# An antibody Fv against a halobacterial Amphi-Trp domain

A binder at this site has to pair with clustered acidic side chains, which are costly to strip of water, while covering small hydrophobic patches between them. The target is an Amphi-Trp domain-containing protein from Halobacteria. A structure prediction model supplies every structure and outcome here; none is measured.

Target: MAQSIDDLQSMIVNELRVLEDDIHVTSDGDTLTFYLPSEDLDKARDELDSDLEVLEEHEYEYLVKVTL

Starting Fv: VH: QVQLVQSGGEVKKPGASVKVSCKASGYTFDRRAISWVRQAPGQGLEWMGWINPLFGIANYEQKFQGRVTMTTDTSTGTAYMELRSLTSDDTAVYYCARTSRIENPEGFSRFIAVWGQGTTVTVSS VL: DIQLTQSPDSLAVSLGERATINCKSSQSLYLKFFGINRLAWYQQKPGQPPKLLIYWASTRASGVPDRFSGSGSGTDFTLTISSLQAEDVAVYYCQQNFEPPLTFGGGTKVDIK

This is the structural model for those sequences.
Amino acid sequence: MAQSIDDLQSMIVNELRVLEDDIHVTSDGDTLTFYLPSEDLDKARDELDSDLEVLEEHEYEYLVKVTL
Amino acid sequence: QVQLVQSGGEVKKPGASVKVSCKASGYTFDRRAISWVRQAPGQGLEWMGWINPLFGIANYEQKFQGRVTMTTDTSTGTAYMELRSLTSDDTAVYYCARTSRIENPEGFSRFIAVWGQGTTVTVSS
Amino acid sequence: DIQLTQSPDSLAVSLGERATINCKSSQSLYLKFFGINRLAWYQQKPGQPPKLLIYWASTRASGVPDRFSGSGSGTDFTLTISSLQAEDVAVYYCQQNFEPPLTFGGGTKVDIK
């Protein structure tokens, strides 16, 4: 249960093993975008308990966004 | 100031291995990926792969899968690339390079912006 | 894998004249969500590592002279040097970061005529 963008970012780093500098915070400050290995999509949806949207599908990864 | 300083040039025989080091300074090492790029004499640039230094998770270009190992030592801020089973086709300058975090509210990217000085590896019998 | 084709392979341009380098991608590099193209241009002088000139197809990196400009979108991109200087003699590469493997164009050598 993320209460802030910083909490959500920490969850993405620790649970999904995404580097902090590979996570982009949008100018509105309420949306995070990052690359996610294709095999981790279900895990990400379970771990983040939030609306995860796939922006682009690539051969081995997704570009995704997560809104607080 | 961000710097990537690589180990010195090496001469190897076919069949040997080489391990190139890349010492990073001027930033938080475990927050940004390190890429390895090589350039054969008179040729263009060839991306070999990158490593997530926080978790030691590496992704290799298909051509190098099975022959390359990328590692990091976060206590020293050093990245390593080891290439095994060398042939004369592996003669090249090897660069470590760091992705830049381009802090623009309108964009997201993984561009390579900071390069090491290069390490010449010569494979000859 | 995304292939980048540069043209020409080399060109010679008189001092103060315009140099134009093209890069064509095998697929679109456009990201609709951010309105950006994931293409970069690098300059490499003899004996030196590459240096980032342009990112997002058209944005100059810090410290890059304004005679360097990038344009294009989708699959077709151009690097322009509006008034070639002696220090601009180099090989220029385009590079995509749309997806791994991060591929480079074959390079364009720019010389003074």
């Amino acid at each position: 249960m993320a209460q802030s963008i910083d909490d959500l970012q920490s969850m993405i780093v620790n649970e999904l093993r995404v580097l902090e500098d590979d996570i982009h915070v949008t100018s509105d400050g309420d949306t995070l975008t990052f690359y996610l290995p294709s095999e981790d999509l279900d895990k990400a949806r379970d771990e983040l308990d939030s609306d995860l949207e796939v922006l682009e599908e690539h051969e081995y990864e997704y570009l995704v966004k997560v809104t607080l | 100031q961000v710097q990537l300083v690589q180990s010195g040039g090496e001469v190897k025989k076919p069949g040997a291995s080489v391990k190139v080091s890349c010492k990073a300074s001027g930033y938080t090492f475990d927050r940004r990926a390190i890429s390895w790029v090589r350039q054969a004499p008179g040729q263009g640039l060839e991306w070999m792969g990158w490593i997530n230094p926080l978790f030691g998770i590496a992704n290799y270009e298909q051509k190098f899968q099975g022959r390359v190992t990328m590692t990091t030592d976060t206590s020293t801020g050093t990245a390593y690339m080891e290439l095994r089973s060398l042939t004369s086709d592996d003669t090249a300058v090897y660069y470590c390079a760091r992705t830049s975090r381009i802090e623009n509210p309108e964009g997201f990217s993984r561009f390579i912006a900071v390069w090491g000085q290069g390490t010449t590896v010569t494979v000859s019998s | 894998d995304i292939q980048l084709t540069q043209s020409p392979d080399s060109l010679a341009v008189s001092l103060g004249e315009r140099a134009t380098i093209n890069c064509k991608s095998s697929q679109s590099l456009y990201l609709k969500f951010f309105g950006i193209n994931r293409l970069a241009w690098y300059q490499q002088k003899p004996g030196q590592p590459p240096k980032l000139l342009i990112y997002w197809a058209s944005t100059r990196a810090s410290g890059v002279p304004d005679r360097f400009s990038g344009s294009g979108s989708g699959t077709d991109f151009t690097l322009t040097i509006s008034s070639l200087q002696a220090e601009d003699v180099a090989v220029y590469y385009c590079q995509q970061n749309f997806e791994p493997p991060l591929t480079f164009g074959g390079g364009t050598k720019v010389d003074i005529k």

Numbering runs sequentially along each chain. Each variant is built on and compared with the template, the best design so far.

## CDR-H3, CDR-L1 and the target's strands

The first variant is heavy-chain Asn104Gly + Phe108Tyr + light-chain Leu31Asp. Asn104 grazes the target's His24, Phe108 lies against its Asp22, His24, Tyr35 and Leu63, and Leu31 meets its Glu56 and Leu63. The predicted effect on binding is very unfavorable. The model cannot place this variant reliably. An aspartate beside Glu56 may be repelled, though any of the swaps could be responsible.

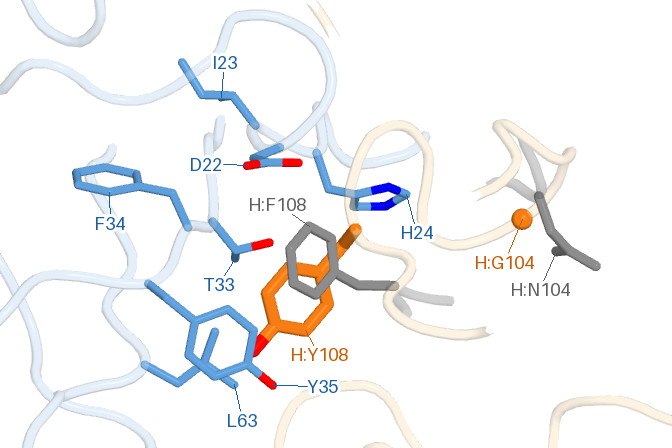
Heavy-chain Asn104Gly + Phe108Tyr, laid onto the template's pose near target His24, Tyr35 and Leu63, with old side chains gray, new ones orange and target residues blue. Here and below, any dashes link polar atoms that lie close in one sampled model; the description keeps to bonds found in a majority of the models.

Light-chain Leu31Tyr + Pro100Tyr replaces the same leucine and a proline that brushes the target's Glu61. Modelled binding worsens greatly, again without a dependable pose. Two large rings may crowd the strands, or CDR-L3 may need proline's rigidity.

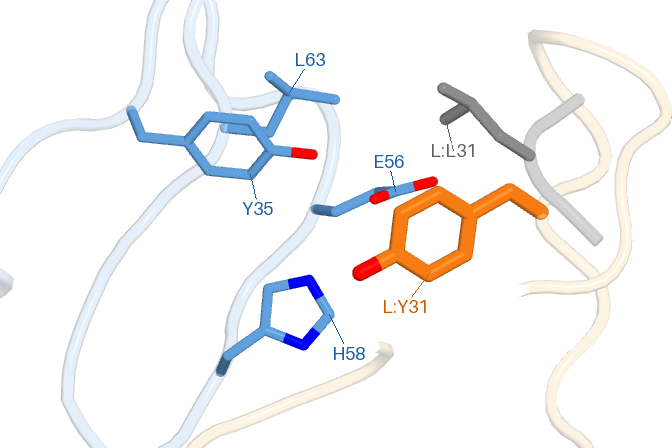
Light-chain Leu31Tyr near target Tyr35, Glu56, His58 and Leu63.

## The heavy-chain loops and their neighbors

In heavy-chain Arg31Lys + Phe55Ser + Pro105Ala, the outgoing arginine forms salt bridges with the target's Glu20 and Asp21, Phe55 rests on its Arg17, and Pro105 skims its Ser27. Predicted binding rises, and this variant becomes the template.

Lys31 keeps the Glu20 bridge and trades the other for a backbone-to-backbone hydrogen bond with Asp21. Ser55 still touches Arg17, and Ala105 lightly meets His24. Heavy-chain Leu54 now reaches Arg17 as Ile57 leaves it, and Glu106 hydrogen-bonds to target Ser27. The loops may settle better against the target, but no single swap can take the credit.

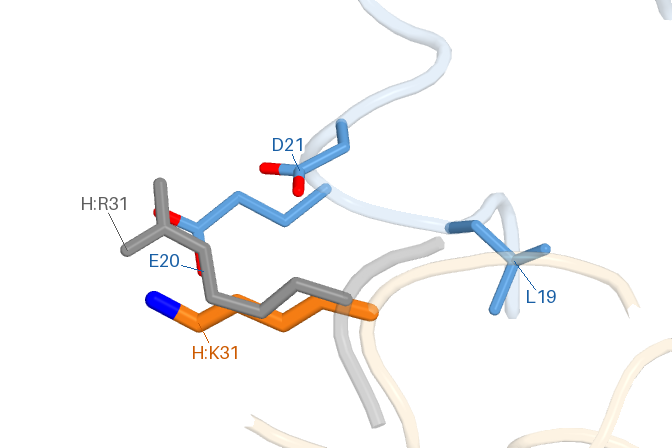
Heavy-chain Arg31Lys beside target Leu19, Glu20 and Asp21.

Heavy-chain Asn52 hydrogen-bonds to the backbone of target Arg17 and contacts Leu19, while heavy-chain Arg110 leans on target Tyr35 and pairs with Glu61. With Asn52Arg + Arg110Tyr installed, the Fv is expected to be a far inferior binder. No trustworthy pose emerges. Plausibly, arginine is too long for the asparagine's place, and tyrosine cannot replace the charge facing Glu61.

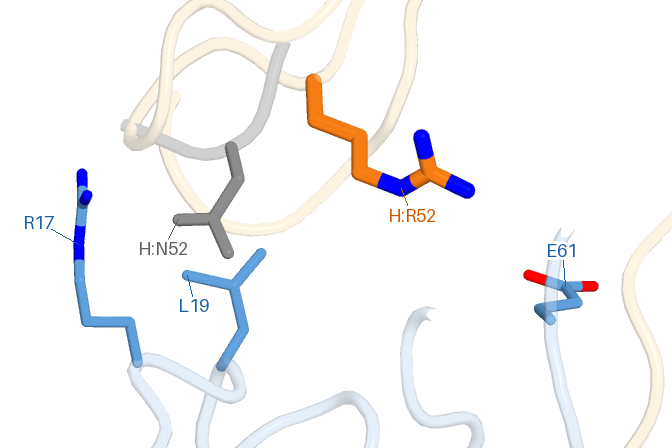
Heavy-chain Asn52Arg with target Arg17, Leu19 and Glu61.

Heavy-chain Gly107Trp + light-chain Phe98Ile changes a glycine whose backbone bonds to the target's His24 and a ring that sits against its His58. The prediction is unfavorable. Trp107 covers target Thr33 and Leu63 but gives up the His24 bond, while Ile98 stays on His58 and adds a backbone hydrogen bond to Tyr35. The new contacts apparently do not repay the loss of the glycine, the ring, or both.

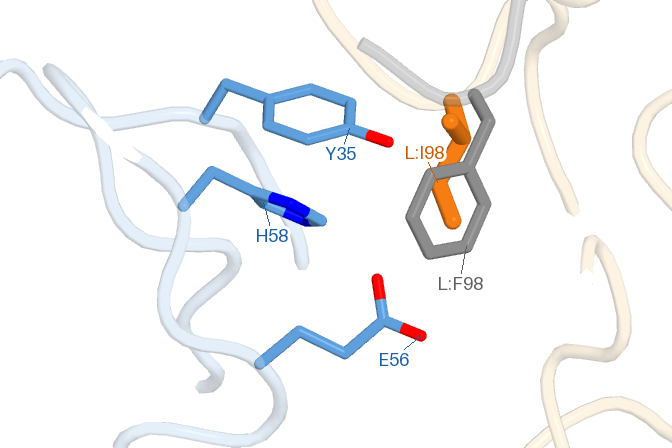
Light-chain Phe98Ile near target Tyr35, Glu56 and His58.

Heavy-chain Lys31His + Asn52His + Glu106Ala alters the residues holding the target's Glu20 and Asp21, its Arg17 backbone, and its Ser27, respectively. Computed binding worsens sharply, and the pose is uncertain. Histidine, mostly neutral, is probably a poor partner for Glu20. This is also another setback involving a larger residue at position 52, although neither variant isolates that swap.

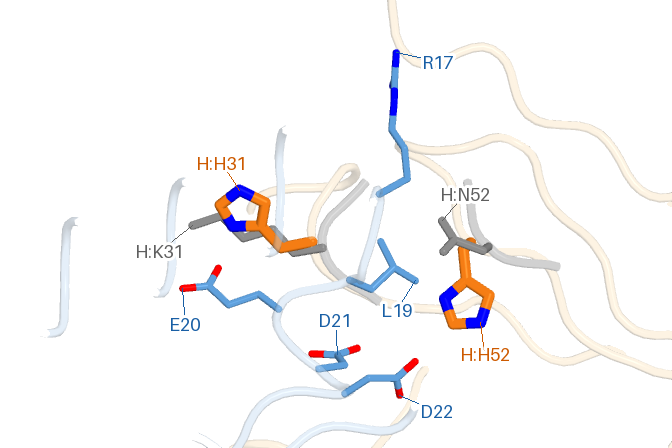
Heavy-chain Lys31His + Asn52His near target Arg17, Leu19, Glu20 and Asp21.

Heavy-chain Ala33 only just reaches the target's Leu19. Given Ala33Ile, predicted binding drops. Isoleucine makes fuller contact with Leu19, but heavy-chain Lys31 loses its backbone bond to Asp21, and Glu106 loosens on Ser27. The branched side chain likely nudges CDR-H1 out of position, so added hydrophobic contact comes at the expense of polar pairing.

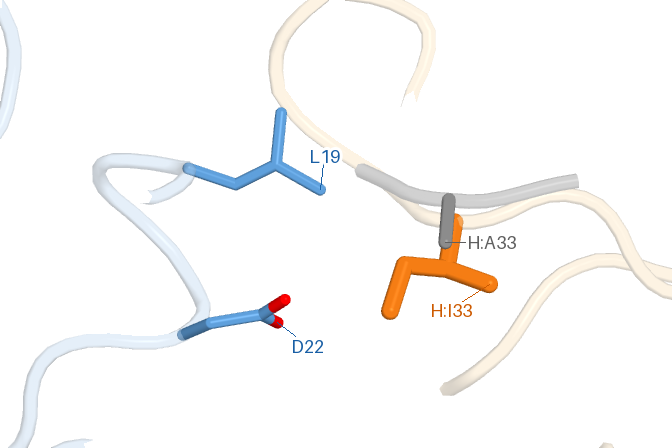
Heavy-chain Ala33Ile with target Leu19 and Asp22.

## The light chain around the target's Glu56 and His58

Light-chain Phe98Tyr adds a hydroxyl to the ring lying on target His58. With it installed, the Fv is predicted to be a superior binder, and it becomes the template. Tyr98 keeps that contact and hydrogen-bonds to target Glu56. This lone swap suggests the value of giving a carboxylate a donor while preserving the existing fit. Heavy-chain Glu106 lets go of Ser27, so that contact appears dispensable.

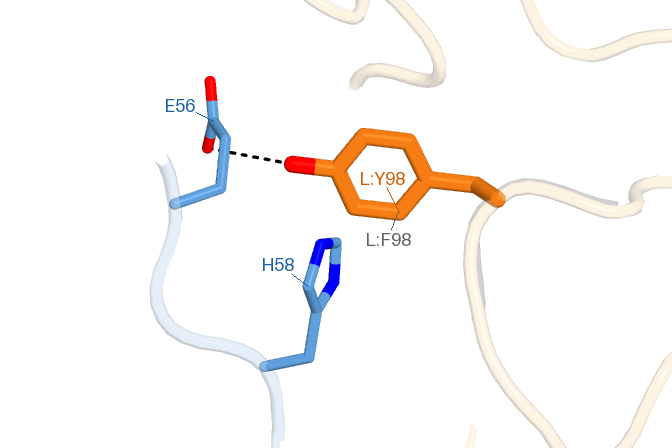
Light-chain Phe98Tyr beside target Glu56 and His58.

Light-chain Leu31Asn + Phe33Tyr replaces the leucine on target Glu56 and Leu63 and the ring on target Leu55 and Lys65. The model shows essentially no effect on binding, and the template stays.

The pose moves. Asn31 bonds to Glu56 but leaves Leu63, Tyr98 loses its own Glu56 bond, and Tyr33 touches only Leu55. Gains and losses may cancel. Position 31 seems to tolerate a neutral residue of about leucine's size, whereas the variants with an acid or a large ring fare badly.

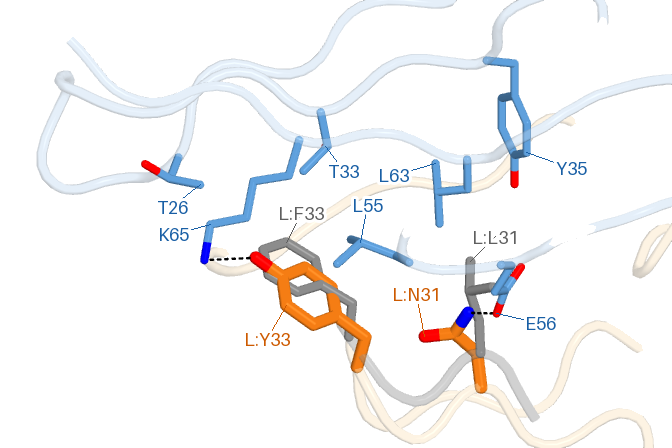
Light-chain Leu31Asn + Phe33Tyr near target Leu55, Glu56, Leu63 and Lys65.

Heavy-chain Ser55Asn + light-chain Tyr98Leu changes the serine on target Arg17 and the tyrosine spanning target Glu56 and His58. Predicted binding worsens substantially. Asn55 gains a bond to the Arg17 backbone, and Leu98 still meets His58, but the hydroxyl bond to Glu56 disappears, as does heavy-chain Lys31's backbone bond to Asp21. Together with the isoleucine variant, this hints that position 98 prefers an aromatic ring, though both carry a second swap.

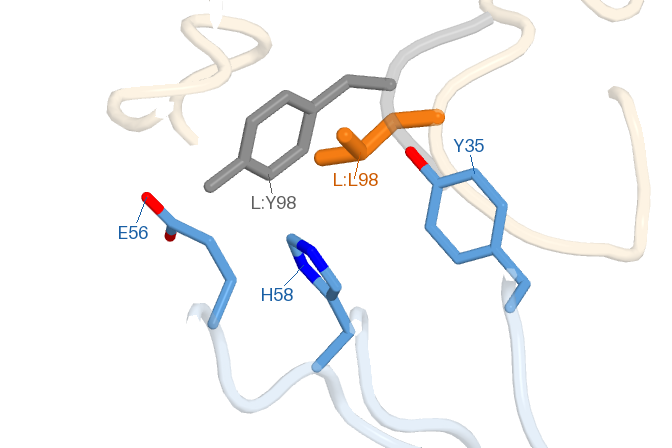
Light-chain Tyr98Leu near target Tyr35, Glu56 and His58.

## The edges of the interface

Heavy-chain Arg32Tyr + light-chain Phe33Tyr replaces an arginine salt-bridged to target Asp21 and the phenylalanine on target Leu55 and Lys65. Modelled binding rises, and both swaps enter the template.

Tyr32 lies against Asp21 without a charge pair. Tyr33 keeps both neighbors and hydrogen-bonds to Lys65, while light-chain Lys32 gains a backbone bond to target Glu56. Heavy-chain Arg101 also pairs with Asp21, which may make Arg32 redundant. Tyr33 makes no Lys65 bond in the Asn31 variant, so its contribution probably depends on its surroundings.

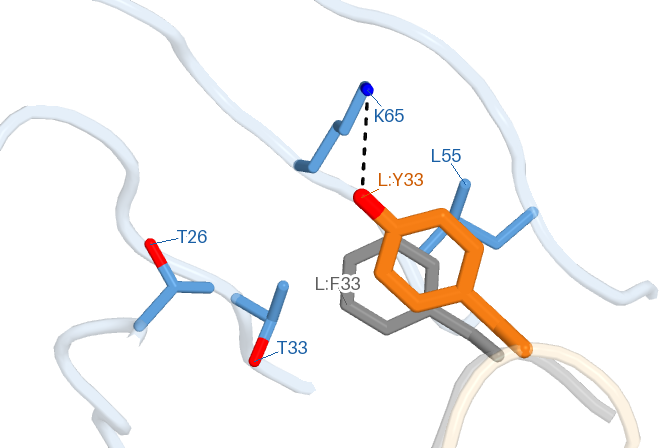
Light-chain Phe33Tyr with target Thr33, Leu55 and Lys65.

Heavy-chain Leu54 rests against the target's Val13 and Arg17. With Leu54Asn installed, the Fv is expected to be a much inferior binder. Asn54 hydrogen-bonds to the backbone of Val13, Arg17 and Val18 and to the Arg17 side chain. However, the pose shifts, heavy-chain Pro53 leaves target Leu19, and heavy-chain Ser109 loses its bond to target Asp22. Nonpolar cover here seems worth more than hydrogen bonds that water could equally supply.

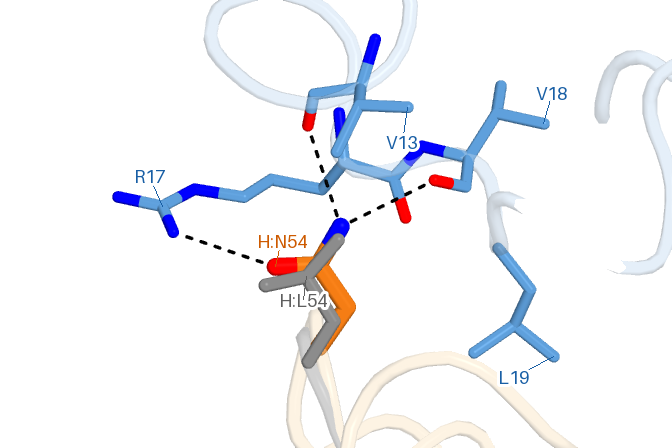
Heavy-chain Leu54Asn among target Val13, Arg17, Val18 and Leu19.

Light-chain Glu99Thr removes an acid that hydrogen-bonds to target His58 but sits near the like-charged Glu59. The computed effect on binding is negligible, and the template keeps Glu99. Thr99 bonds to both His58 and Glu61, while light-chain Leu31 slips off Glu56. The contacts do not clearly explain why removing the like charge brings no gain.

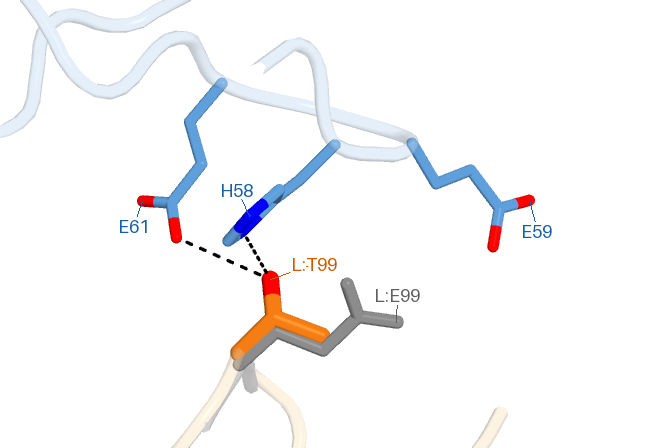
Light-chain Glu99Thr near target His58, Glu59 and Glu61.

Heavy-chain Lys31Leu + Tyr32Leu replaces the lysine paired with target Glu20 and the ring against target Asp21. Predicted binding worsens severely. The leucines stay in contact, and position 31 keeps its backbone bond, but the Glu20 salt bridge is gone. Heavy-chain Arg101 also loses its bridge to Asp21, and Ser109 its bond to Asp22. Covering these acids without polar partners is the likely cost.

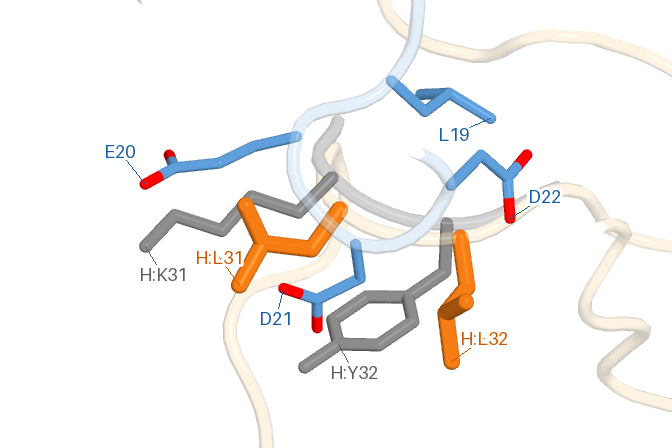
Heavy-chain Lys31Leu + Tyr32Leu beside target Glu20, Asp21 and Asp22.

Light-chain Tyr33His + Phe34Asn changes the rings on target Leu55 and Lys65 and on target His24 and Thr33. Given these swaps, modelled binding drops steeply. The Fv repositions, leaving His33 without a stable contact and Asn34 just brushing Glu20. Heavy-chain Arg101 and Ser109 lose their respective pairings with Asp21 and Asp22. The larger rings probably brace the whole interface.

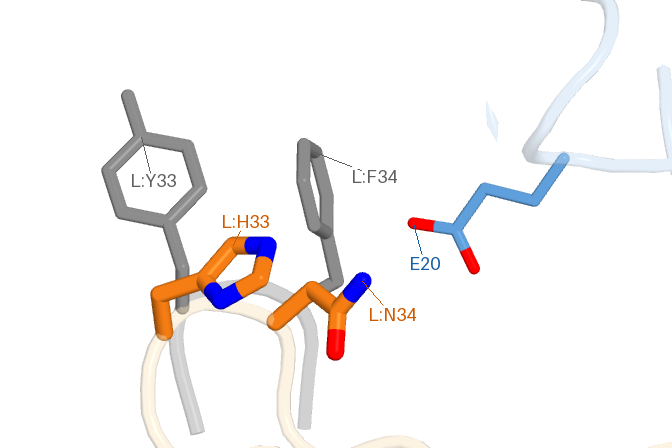
Light-chain Tyr33His + Phe34Asn near target Glu20, with the template laid onto the variant's pose.

## What the target wants

The best design carries heavy-chain Arg31Lys + Arg32Tyr + Phe55Ser + Pro105Ala and light-chain Phe33Tyr + Phe98Tyr. It is predicted to bind far better than the starting Fv, with a confidently modelled interface.

Final Fv: VH: QVQLVQSGGEVKKPGASVKVSCKASGYTFDKYAISWVRQAPGQGLEWMGWINPLSGIANYEQKFQGRVTMTTDTSTGTAYMELRSLTSDDTAVYYCARTSRIENAEGFSRFIAVWGQGTTVTVSS VL: DIQLTQSPDSLAVSLGERATINCKSSQSLYLKYFGINRLAWYQQKPGQPPKLLIYWASTRASGVPDRFSGSGSGTDFTLTISSLQAEDVAVYYCQQNYEPPLTFGGGTKVDIK

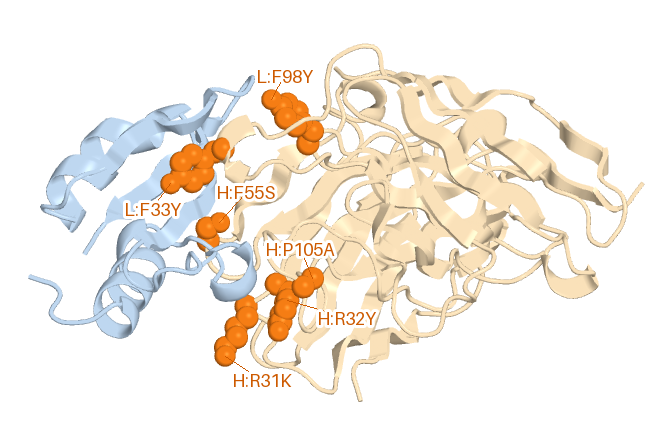
The final complex, with the target pale blue, the binder pale orange and side chains that differ from the start as orange spheres.

On the heavy chain, the predictions favor charged and polar partners for the target's acids: Lys31 for Glu20, Arg101 for Asp21, Ser109 for Asp21 and Asp22, and Arg110 for Glu61. Position 32 accepts tyrosine. They also favor nonpolar Leu54 over Val13 and Arg17, and a small Ala33 beside Leu19. On the evidence of combined swaps, Asn52, Gly107 and Phe108 are best retained.

On the light chain, they favor aromatic rings along the target's strands: Tyr98 for His58 and Glu56, Tyr33 for Leu55 and Lys65, and Phe34 for His24 and Thr33. Position 31 suits a neutral, medium-sized residue, and position 99 takes glutamate or threonine.

The predictions argue against added bulk at heavy-chain 33 or 52, an acid or large ring at light-chain 31, and aliphatic replacements for the partners of Glu20 and Glu56. New hydrogen bonds appear most useful when the packing around them survives.